# Editing a minibinder against an XRE family regulator

The target is an XRE family transcriptional regulator from Bacillota, or possibly one domain of it.

Target sequence: MSSVINQDISIGSNLKALRLRNKLSQEAVAARLQVMGFIMSREIISQIELGRHNIRVSVLLALKELYHATFDEIFADLSFRINESDIE

Starting binder sequence: SEEELVESLLEILEKHPEFFSPEFRESAKKMLREIAKELEKNGGELDEEEDEILARLLQLIYMAKKAKAQ

Here is the predicted structure of the unmutated complex.
């Protein structure tokens, strides 16, 4: 299976904006994810938002719920052409 | 849930055959069905490779949906 998402602008910055829209600190988000059963820390949230840490789909879905966000908002402003070879 | 996500992605692929080549669409459907079986079998946990595949398909399918809506 070929590489994961390759992008000039990571979804991390979109997740940061959504967190701030909900007036949540990184610590608050980490704590809420821990209550949901995730192994999580403020440092991991920070690294995800900087695009330095991959994000599991389960965590992404939890953040989507927590931030009351749509996938369109999460993937906003990502610029690239759809190319089926990018999956290979 | 990841199971609900997989079903939603399969539905998008069925409703929009124009998004991708037929070869890719069938391959993506096969991968999503295999992921659905693993989710049911393992109590909703995916290994790292399966998680990566689902994440990539999610992004590609939603980017195609966004591109076609504009």
């Amino acid at each position: 299976m070929s590489s994961v998402i390759n992008q000039d602008i990571s979804i991390g910055s979109n997740l940061k904006a959504l967190r701030l829209r909900n007036k949540l600190s990184q610590e608050a988000v980490a704590a809420r994810l821990q209550v949901m059963g995730f192994i999580m820390s403020r440092e991991i949230i920070s690294q995800i938002e900087l695009g330095r840490h991959n994000i599991r789909v389960s965590v992404l879905l939890a953040l989507k719920e927590l931030y009351h966000a749509t996938f369109d908002e999460i993937f906003a402003d990502l610029s690239f052409r759809i190319n089926e070879s990018d999956i290979e | 849930s990841e199971e609900e996500l997989v079903e939603s992605l399969l539905e998008i692929l069925e409703k929009h055959p124009e998004f991708f080549s037929p070869e890719f669409r069938e391959s993506a459907k096969k991968m999503l069905r295999e992921i659905a079986k693993e989710l049911e079998k393992n109590g909703g946990e995916l290994d790292e490779e399966e998680d990566e595949i689902l994440a990539r398909l999610l992004q590609l399918i939603y980017m195609a949906k966004k591109a076609k809506a504009q």

All structures and binding effects described here, however believable, are computed and have not been measured.

## Round 1

The edit is alanine 55 to phenylalanine, in the binder's third helix, and computed binding goes up. Alanine only grazes the target's Val57, whereas the ring packs against Ile55, Val57 and Leu60. The larger side chain probably covers a hydrophobic patch that a methyl group cannot reach. This variant becomes the running best, the design on which further edits are made and against which they are judged.

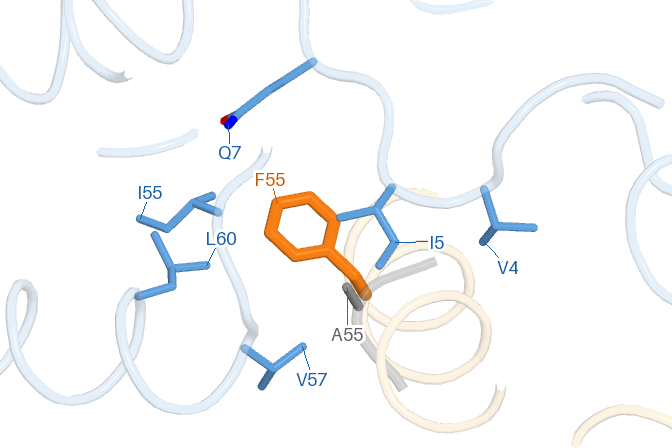
Alanine 55 to phenylalanine, with the old side chain gray, the new one orange, and target residues including Ile55, Val57 and Leu60 blue. Dashes in these pictures mark polar contacts in a single prediction; the description keeps to bonds found in a majority of the models.

## Round 2

Changing leucine 58 to tryptophan, one turn along the helix, is predicted to be harmful. Leucine rests on the target's Phe71 and Phe75. Tryptophan keeps both and adds Val57, Leu60 and Leu61, but the binder's Leu5 loses its hold on target Leu61 and Phe71. The bulky ring seems to crowd out the first helix, so its extra contacts come at a neighbour's expense. Leucine stays.

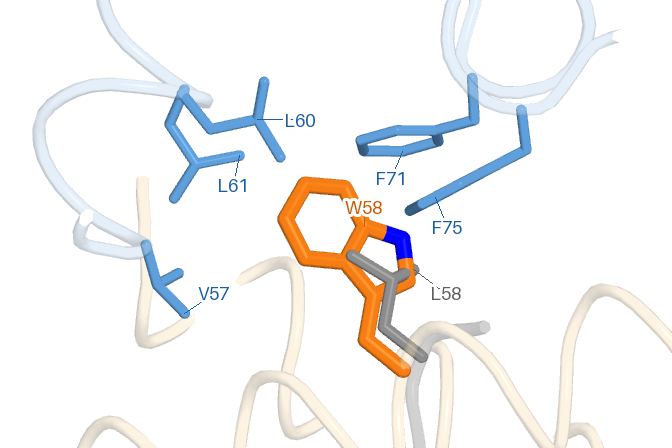
Leucine 58 to tryptophan, among the target's Val57, Leu60, Leu61, Phe71 and Phe75.

## Round 3

With leucine 54 to glutamine and arginine 56 to valine, both in the third helix, computed binding goes down sharply. In the running best, the leucine packs against target Val57, while the arginine forms a salt bridge with target Asp86 and leans on Ile87. The variant cannot be placed reliably on the target. Losing either the hydrophobic contact or the charge pair could be responsible, and neither edit is kept.

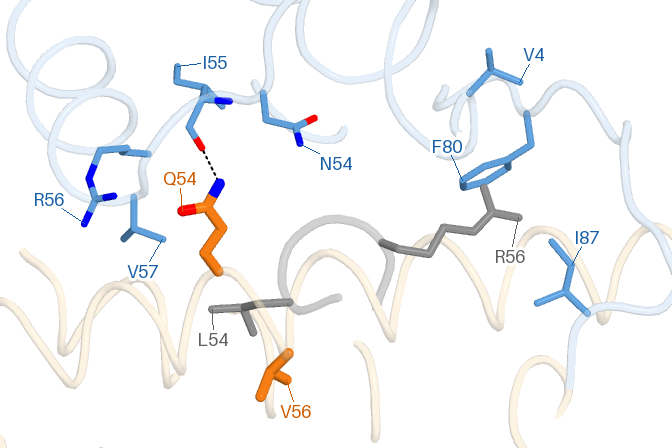
Leucine 54 to glutamine and arginine 56 to valine, near the target's Val57, Phe80 and Ile87.

## Round 4

The third helix takes isoleucine 53 to leucine, phenylalanine 55 to glutamine and tyrosine 62 to lysine, a combination predicted to be harmful. Binder Ile53 has no stable partner, but Phe55 covers the target's Ile55, Val57 and Leu60, and Tyr62 meets its Phe71. How the variant sits is uncertain. Replacing aromatic rings with polar groups on a greasy surface is a likely cause, and the running best stands.

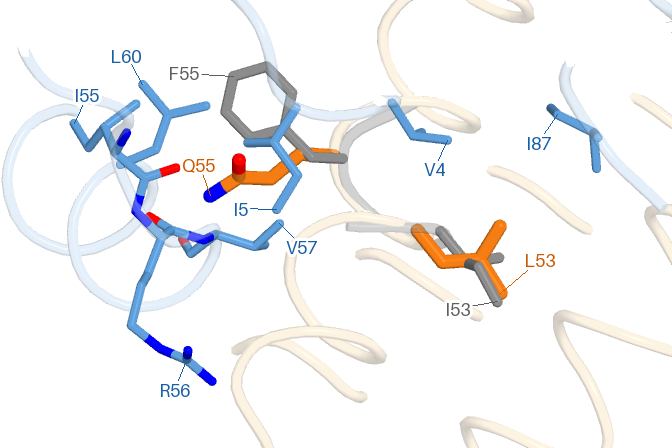
Isoleucine 53 to leucine and phenylalanine 55 to glutamine, overlaid on the earlier pose near target Ile55, Val57 and Leu60.

## Round 5

Leucine 58 to lysine, on its own, sends computed binding down. The packing against target Phe71 and Phe75 disappears, lysine finds no lasting contact, and the binder adopts a different pose. Burying a charge against aromatic rings is presumably too costly here. Taken with round 2, this suggests that the position needs both a nonpolar surface and a moderate size, so leucine remains.

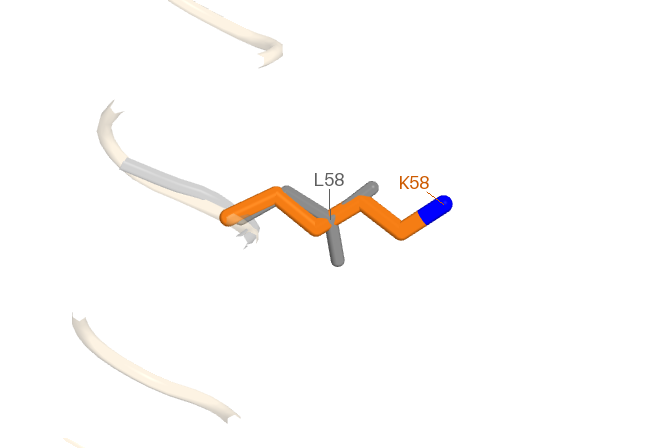
Leucine 58 to lysine, with the old binder overlaid on the new pose and no target residue near enough to draw.

## Round 6

Methionine 31 to alanine, in the second helix, comes with aspartate 51 to methionine, in the third. The pair is predicted to be very harmful and is dropped. Binder Met31 only brushes target Ile87, but Asp51 lies against target Arg56 and hydrogen-bonds to the backbone of Val57. No dependable pose emerges afterwards. Methionine is a poor substitute for a hydrogen-bonding carboxylate, which makes position 51 the likelier cause, though the edits are not separated.

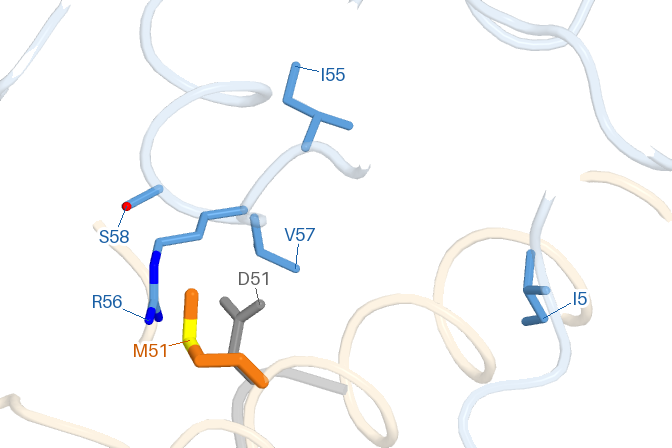
Aspartate 51 to methionine, beside the target's Arg56, Val57 and Ser58.

## Round 7

This round combines phenylalanine 20 to lysine and aspartate 47 to glutamate, both in loops, with leucine 60 to isoleucine in the third helix. Computed binding goes down steeply. The original loop residues make only glancing contact, with target Glu84 and Arg56 respectively, while the leucine packs against target Ile82 and Ile87. The variant's placement is unresolved, and the contacts do not single out a cause. All three edits are discarded.

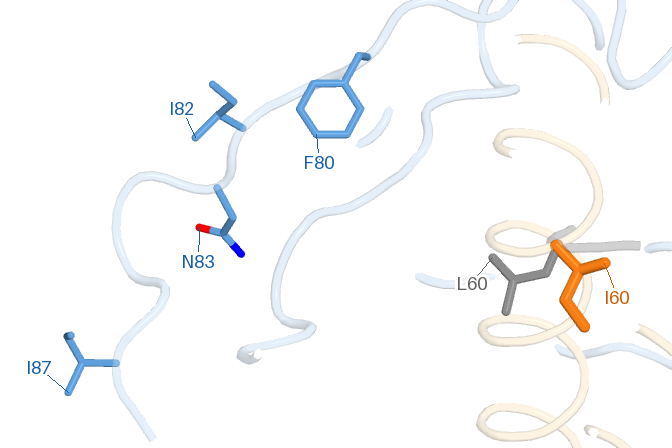
Leucine 60 to isoleucine, with the target's Phe80, Ile82, Asn83 and Ile87.

## Round 8

Alone, aspartate 51 to glutamine is predicted to be harmful. Glutamine still lies against target Arg56 and still hydrogen-bonds to the backbone of Val57, so the contacts alone do not explain the loss. A reasonable inference is that a short, negatively charged side chain suits this spot beside an arginine better than a longer, neutral one. Aspartate is retained.

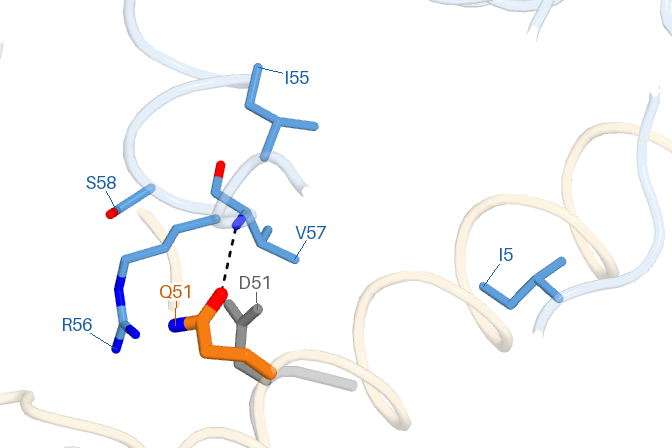
Aspartate 51 to glutamine, next to target Ile55, Arg56, Val57 and Ser58.

## Round 9

After methionine 31 to serine, in the second helix, computed binding goes up. Methionine skims the target's Ile87, and serine just as lightly skims Glu88, at the very end of the target chain. Such faint contacts offer no clear reason why the small polar residue does better. Ser31 joins Phe55 in the running best.

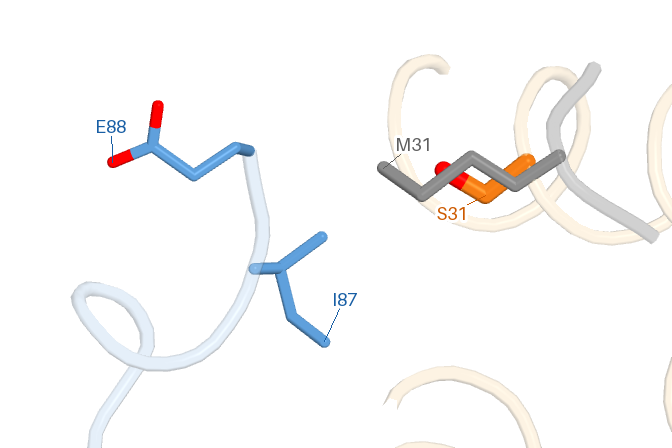
Methionine 31 to serine, near the target's Ile87 and Glu88.

## Round 10

Aspartate 51 to serine, leucine 54 to isoleucine and methionine 63 to tyrosine, all in the third helix, are together predicted to be very harmful. In the running best, Asp51 now shows a salt bridge to target Arg56 alongside its earlier contacts. Binder Leu54 meets target Val57, and Met63 meets target Leu78 and Ile82. The variant has no trustworthy pose and is set aside. Serine cannot supply the charge pair, though altered packing at the other positions may also matter.

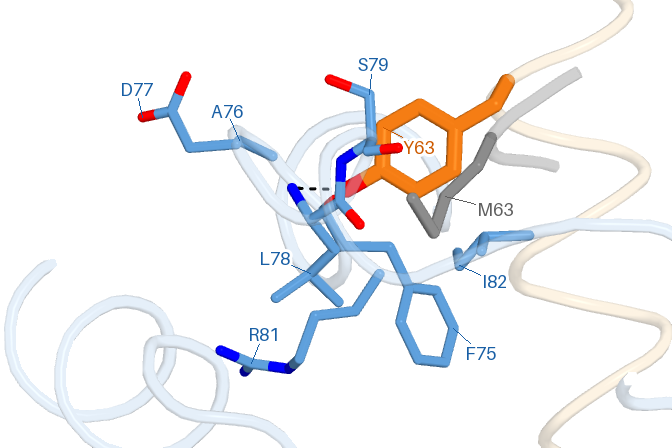
Methionine 63 to tyrosine, with target residues including Phe75, Leu78 and Ile82.

## Round 11

Glutamate 2 to leucine, in the first helix, accompanies glutamate 52 to glutamine and lysine 66 to glutamine, in the third. Computed binding goes up, and all three are carried forward.

Position 2 moves from target Ser58 to the hydrophobic Val57 and Leu61, natural partners for leucine. Position 52 still only grazes target Asn54. Where lysine brushes target Asp72, Ala76 and Asp77, Gln66 hydrogen-bonds to the backbone of Asp72 and Phe75. Binder Asp51 also gains packing against target Val57, as does Tyr62 against target Asp72. Both the new packing and the hydrogen bonds may contribute, but no single edit can take the credit.

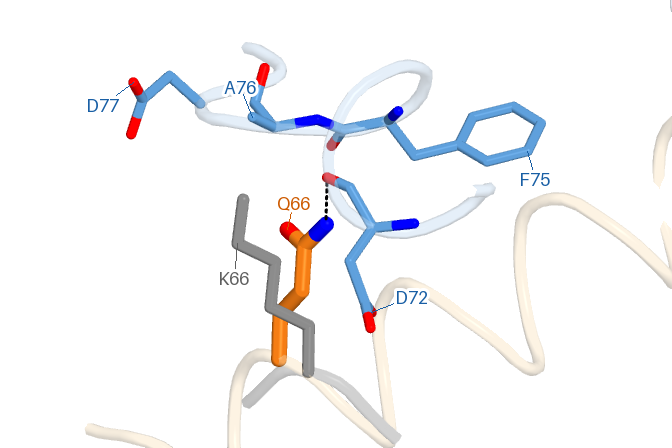
Lysine 66 to glutamine, beside the target's Asp72, Phe75, Ala76 and Asp77.

## Round 12

The edits are leucine 46 to phenylalanine, in the loop before the third helix, and aspartate 51 to glutamate and leucine 54 to valine, within it. Computed binding goes down, so none is kept. Position 46 trades a backbone hydrogen bond with target Arg56 for packing against Val57. Glutamate preserves the salt bridge and hydrogen bond of Asp51 but not its packing against target Val57, which valine 54 still touches. Farther away, binder Gln66 loses its bond to target Asp72. Conserving chemical character, it seems, need not conserve the fit.

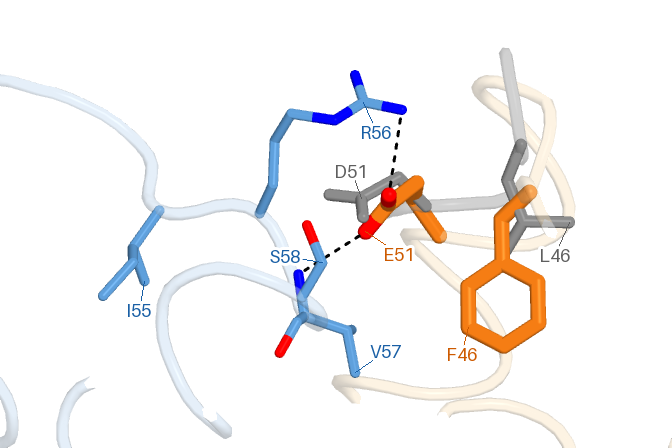
Aspartate 51 to glutamate and leucine 46 to phenylalanine, around target Arg56 and Val57.

## Round 13

Pairing leucine 58 to phenylalanine with glutamine 66 to methionine is predicted to be strongly harmful. The ring keeps target Phe71 and Phe75 and adds Leu60. Methionine rests against target Asp72 without glutamine's hydrogen bonds to the backbone, and binder Tyr62 loses contact with Asp72. The missing bonds, excess bulk at 58 as suspected in round 2, or both could account for this. The running best is unchanged.

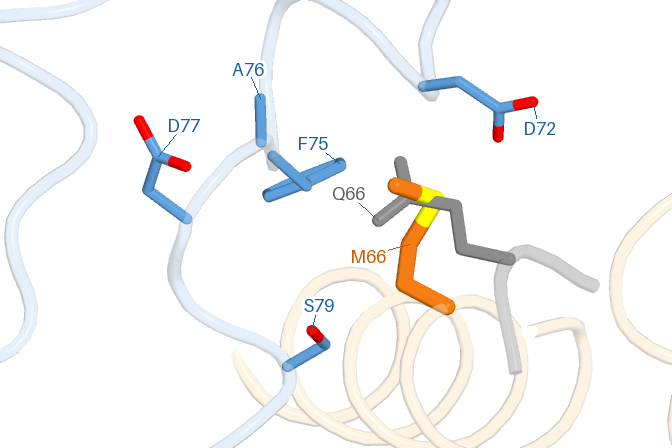
Glutamine 66 to methionine, near the target's Asp72, Phe75 and Ala76.

## Round 14

With phenylalanine 55 to valine and methionine 63 to tryptophan, computed binding goes down a long way. Binder Phe55 by now spans the target's Ile11, Ile55, Val57 and Leu60, and valine reaches only Val57. Methionine nestles against target Leu78 and Phe80, whereas tryptophan merely skims these and Ile82. The pose shifts, and binder Gln66 loses its bond to target Asp72. One replacement may be too small and the other too large, and both are dropped.

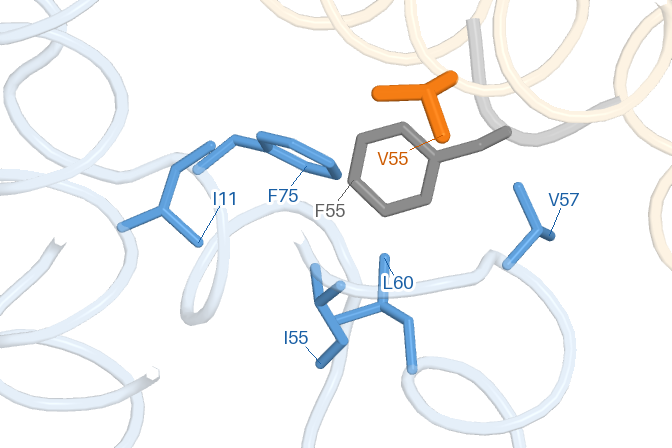
Phenylalanine 55 to valine, among target Ile11, Ile55, Val57, Leu60 and Phe75.

## Round 15

Leucine 2 to lysine together with aspartate 51 to tyrosine is predicted to be very harmful. Binder Leu2 covers target Val57 and Leu61, while Asp51 holds target Arg56 and the Val57 backbone. The variant cannot be positioned with any certainty and is not kept. Either edit could hurt, since one brings charge to a nonpolar patch and the other swaps a compact acid for a large neutral ring.

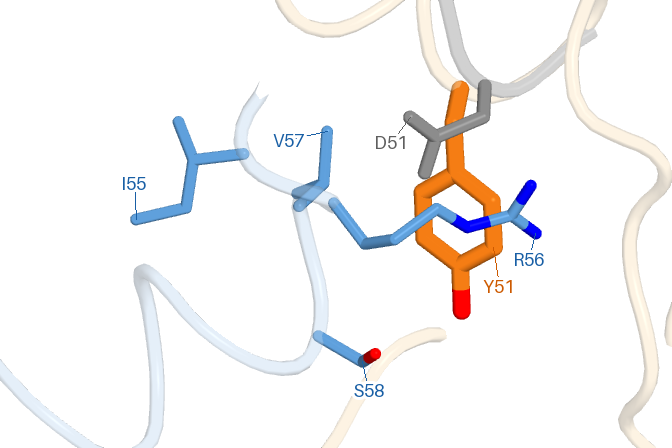
Aspartate 51 to tyrosine, superimposed on the earlier pose beside target Arg56 and Val57.

## Round 16

Serine 1 to glutamate, leucine 46 to tryptophan and aspartate 51 to tyrosine arrive together, and computed binding goes down sharply. At the binder's tip, Ser1 hardly meets target Leu61, but Leu46 and Asp51 both bond to target Arg56. The new arrangement is again uncertain. The tyrosine shared with round 15 points toward position 51, although it is never tested alone. The running best stays.

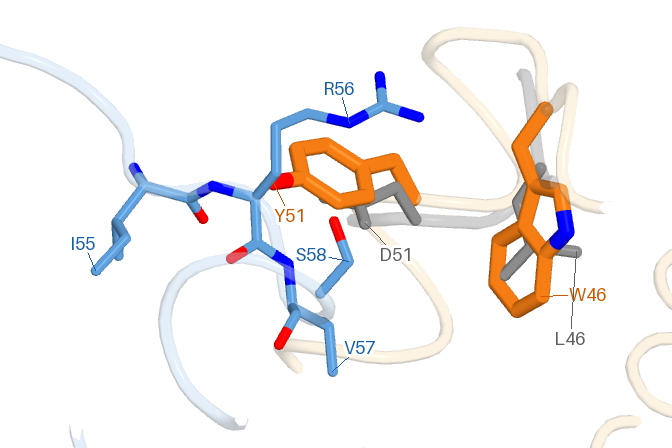
Aspartate 51 to tyrosine and leucine 46 to tryptophan, superimposed on the earlier pose near target Arg56 and Val57.

## Round 17

Tyrosine 62 to phenylalanine, in the third helix, is predicted to be harmless, with no real gain either. Tyrosine packs against the target's Phe71, Asp72 and Phe75, and phenylalanine retains only Phe71. This suggests that the ring's contact with Phe71 matters more than the hydroxyl does. The running best keeps tyrosine.

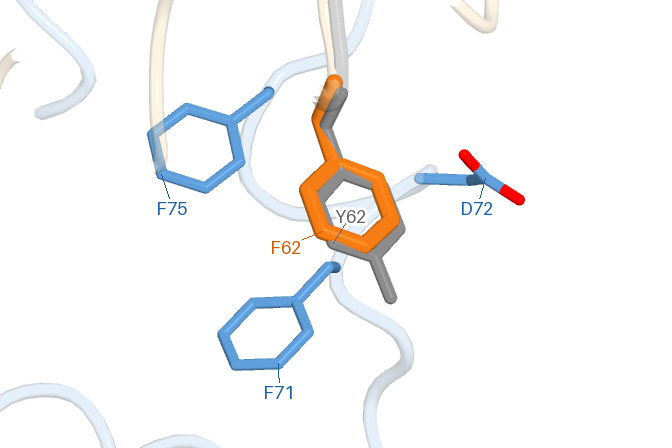
Tyrosine 62 to phenylalanine, with the target's Phe71, Asp72 and Phe75.

## Round 18

The loop edit aspartate 47 to glutamate leaves computed binding about level. Either acid makes only passing contact with target Arg56, and although binder Gln66 loses its hydrogen bond to target Phe75, there is no evident cost. The edit is not adopted. Its neutrality here hints that the loss in round 7 involves the other edits made there.

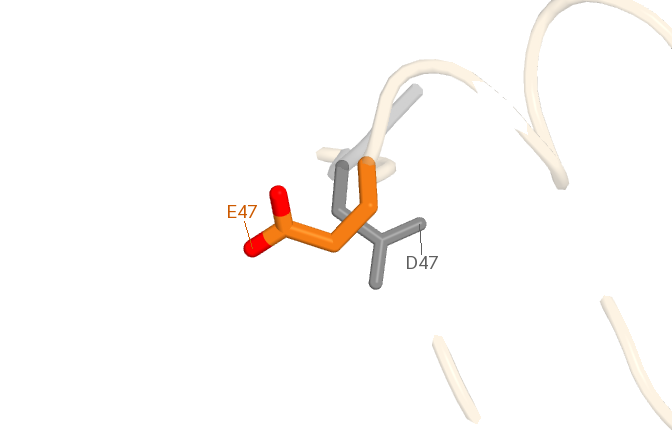
Aspartate 47 to glutamate, with no target residue close enough to show.

## Round 19

Glutamine 59 to alanine and alanine 69 to glutamate, both in the third helix, are jointly predicted to be helpful and are kept. Glutamine lies against target Phe75 and Leu78, while alanine touches only Phe75. Position 69 has no stable target contact before or after, and binder Gln52 now settles against target Asn54. Removing a polar amide from a hydrophobic surface may help, but the contacts do not settle the cause, and neither edit is isolated.

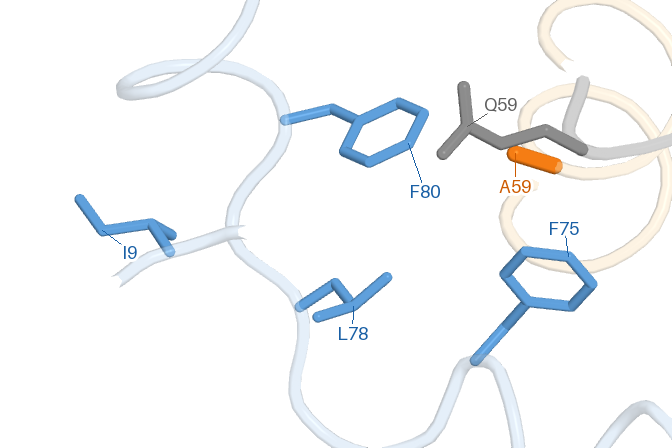
Glutamine 59 to alanine, near the target's Ile9, Phe75, Leu78 and Phe80.

## What this target wants from a binder

The design from round 19 is the best overall, with computed binding far above that of the start. Its new residues are Leu2, Ser31, Gln52, Phe55, Ala59, Gln66 and Glu69.

Final binder sequence: SLEELVESLLEILEKHPEFFSPEFRESAKKSLREIAKELEKNGGELDEEEDQILFRLLALIYMAKQAKEQ

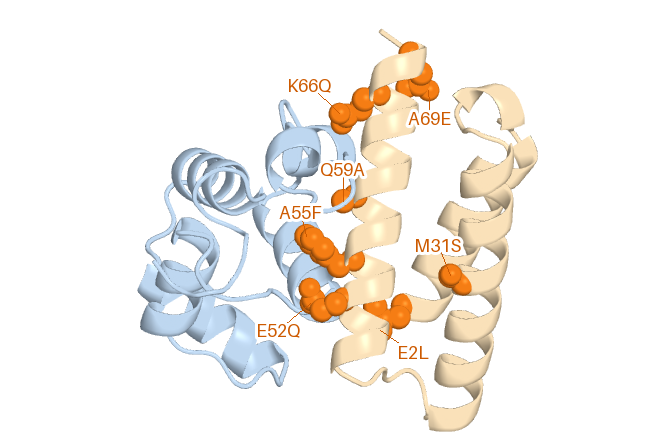
The whole final complex, with the target pale blue, the binder pale orange, and side chains that differ from the start as orange spheres.

The predictions favor a hydrophobic face along the binder's third helix, with each side chain sized for its place. Position 55 does best with an aromatic ring against target Ile11, Ile55 and Leu60, and position 58 with leucine against target Phe71 and Phe75. Position 62 accepts tyrosine or phenylalanine. Around them, binder Leu54, Ala59, Leu60 and Met63 cover target Val57, Phe75, Leu78 and Phe80, and the first helix adds Leu2 and Leu5, although none of these is tested alone.

Polar contacts flank this face. At one end, the predictions favor aspartate at binder position 51, pairing with target Arg56 and bonding to the Val57 backbone, with the backbone of binder Leu46 in support. At the other, binder Gln66 bonds to the backbone of target Asp72, and binder Lys65 forms a salt bridge with its side chain.

The changes to avoid, on these predictions, are replacing the binder's Asp51 and putting charge or extra bulk at 58. Combined edits also argue, less directly, against a small or polar residue at 55 and a large ring at 63.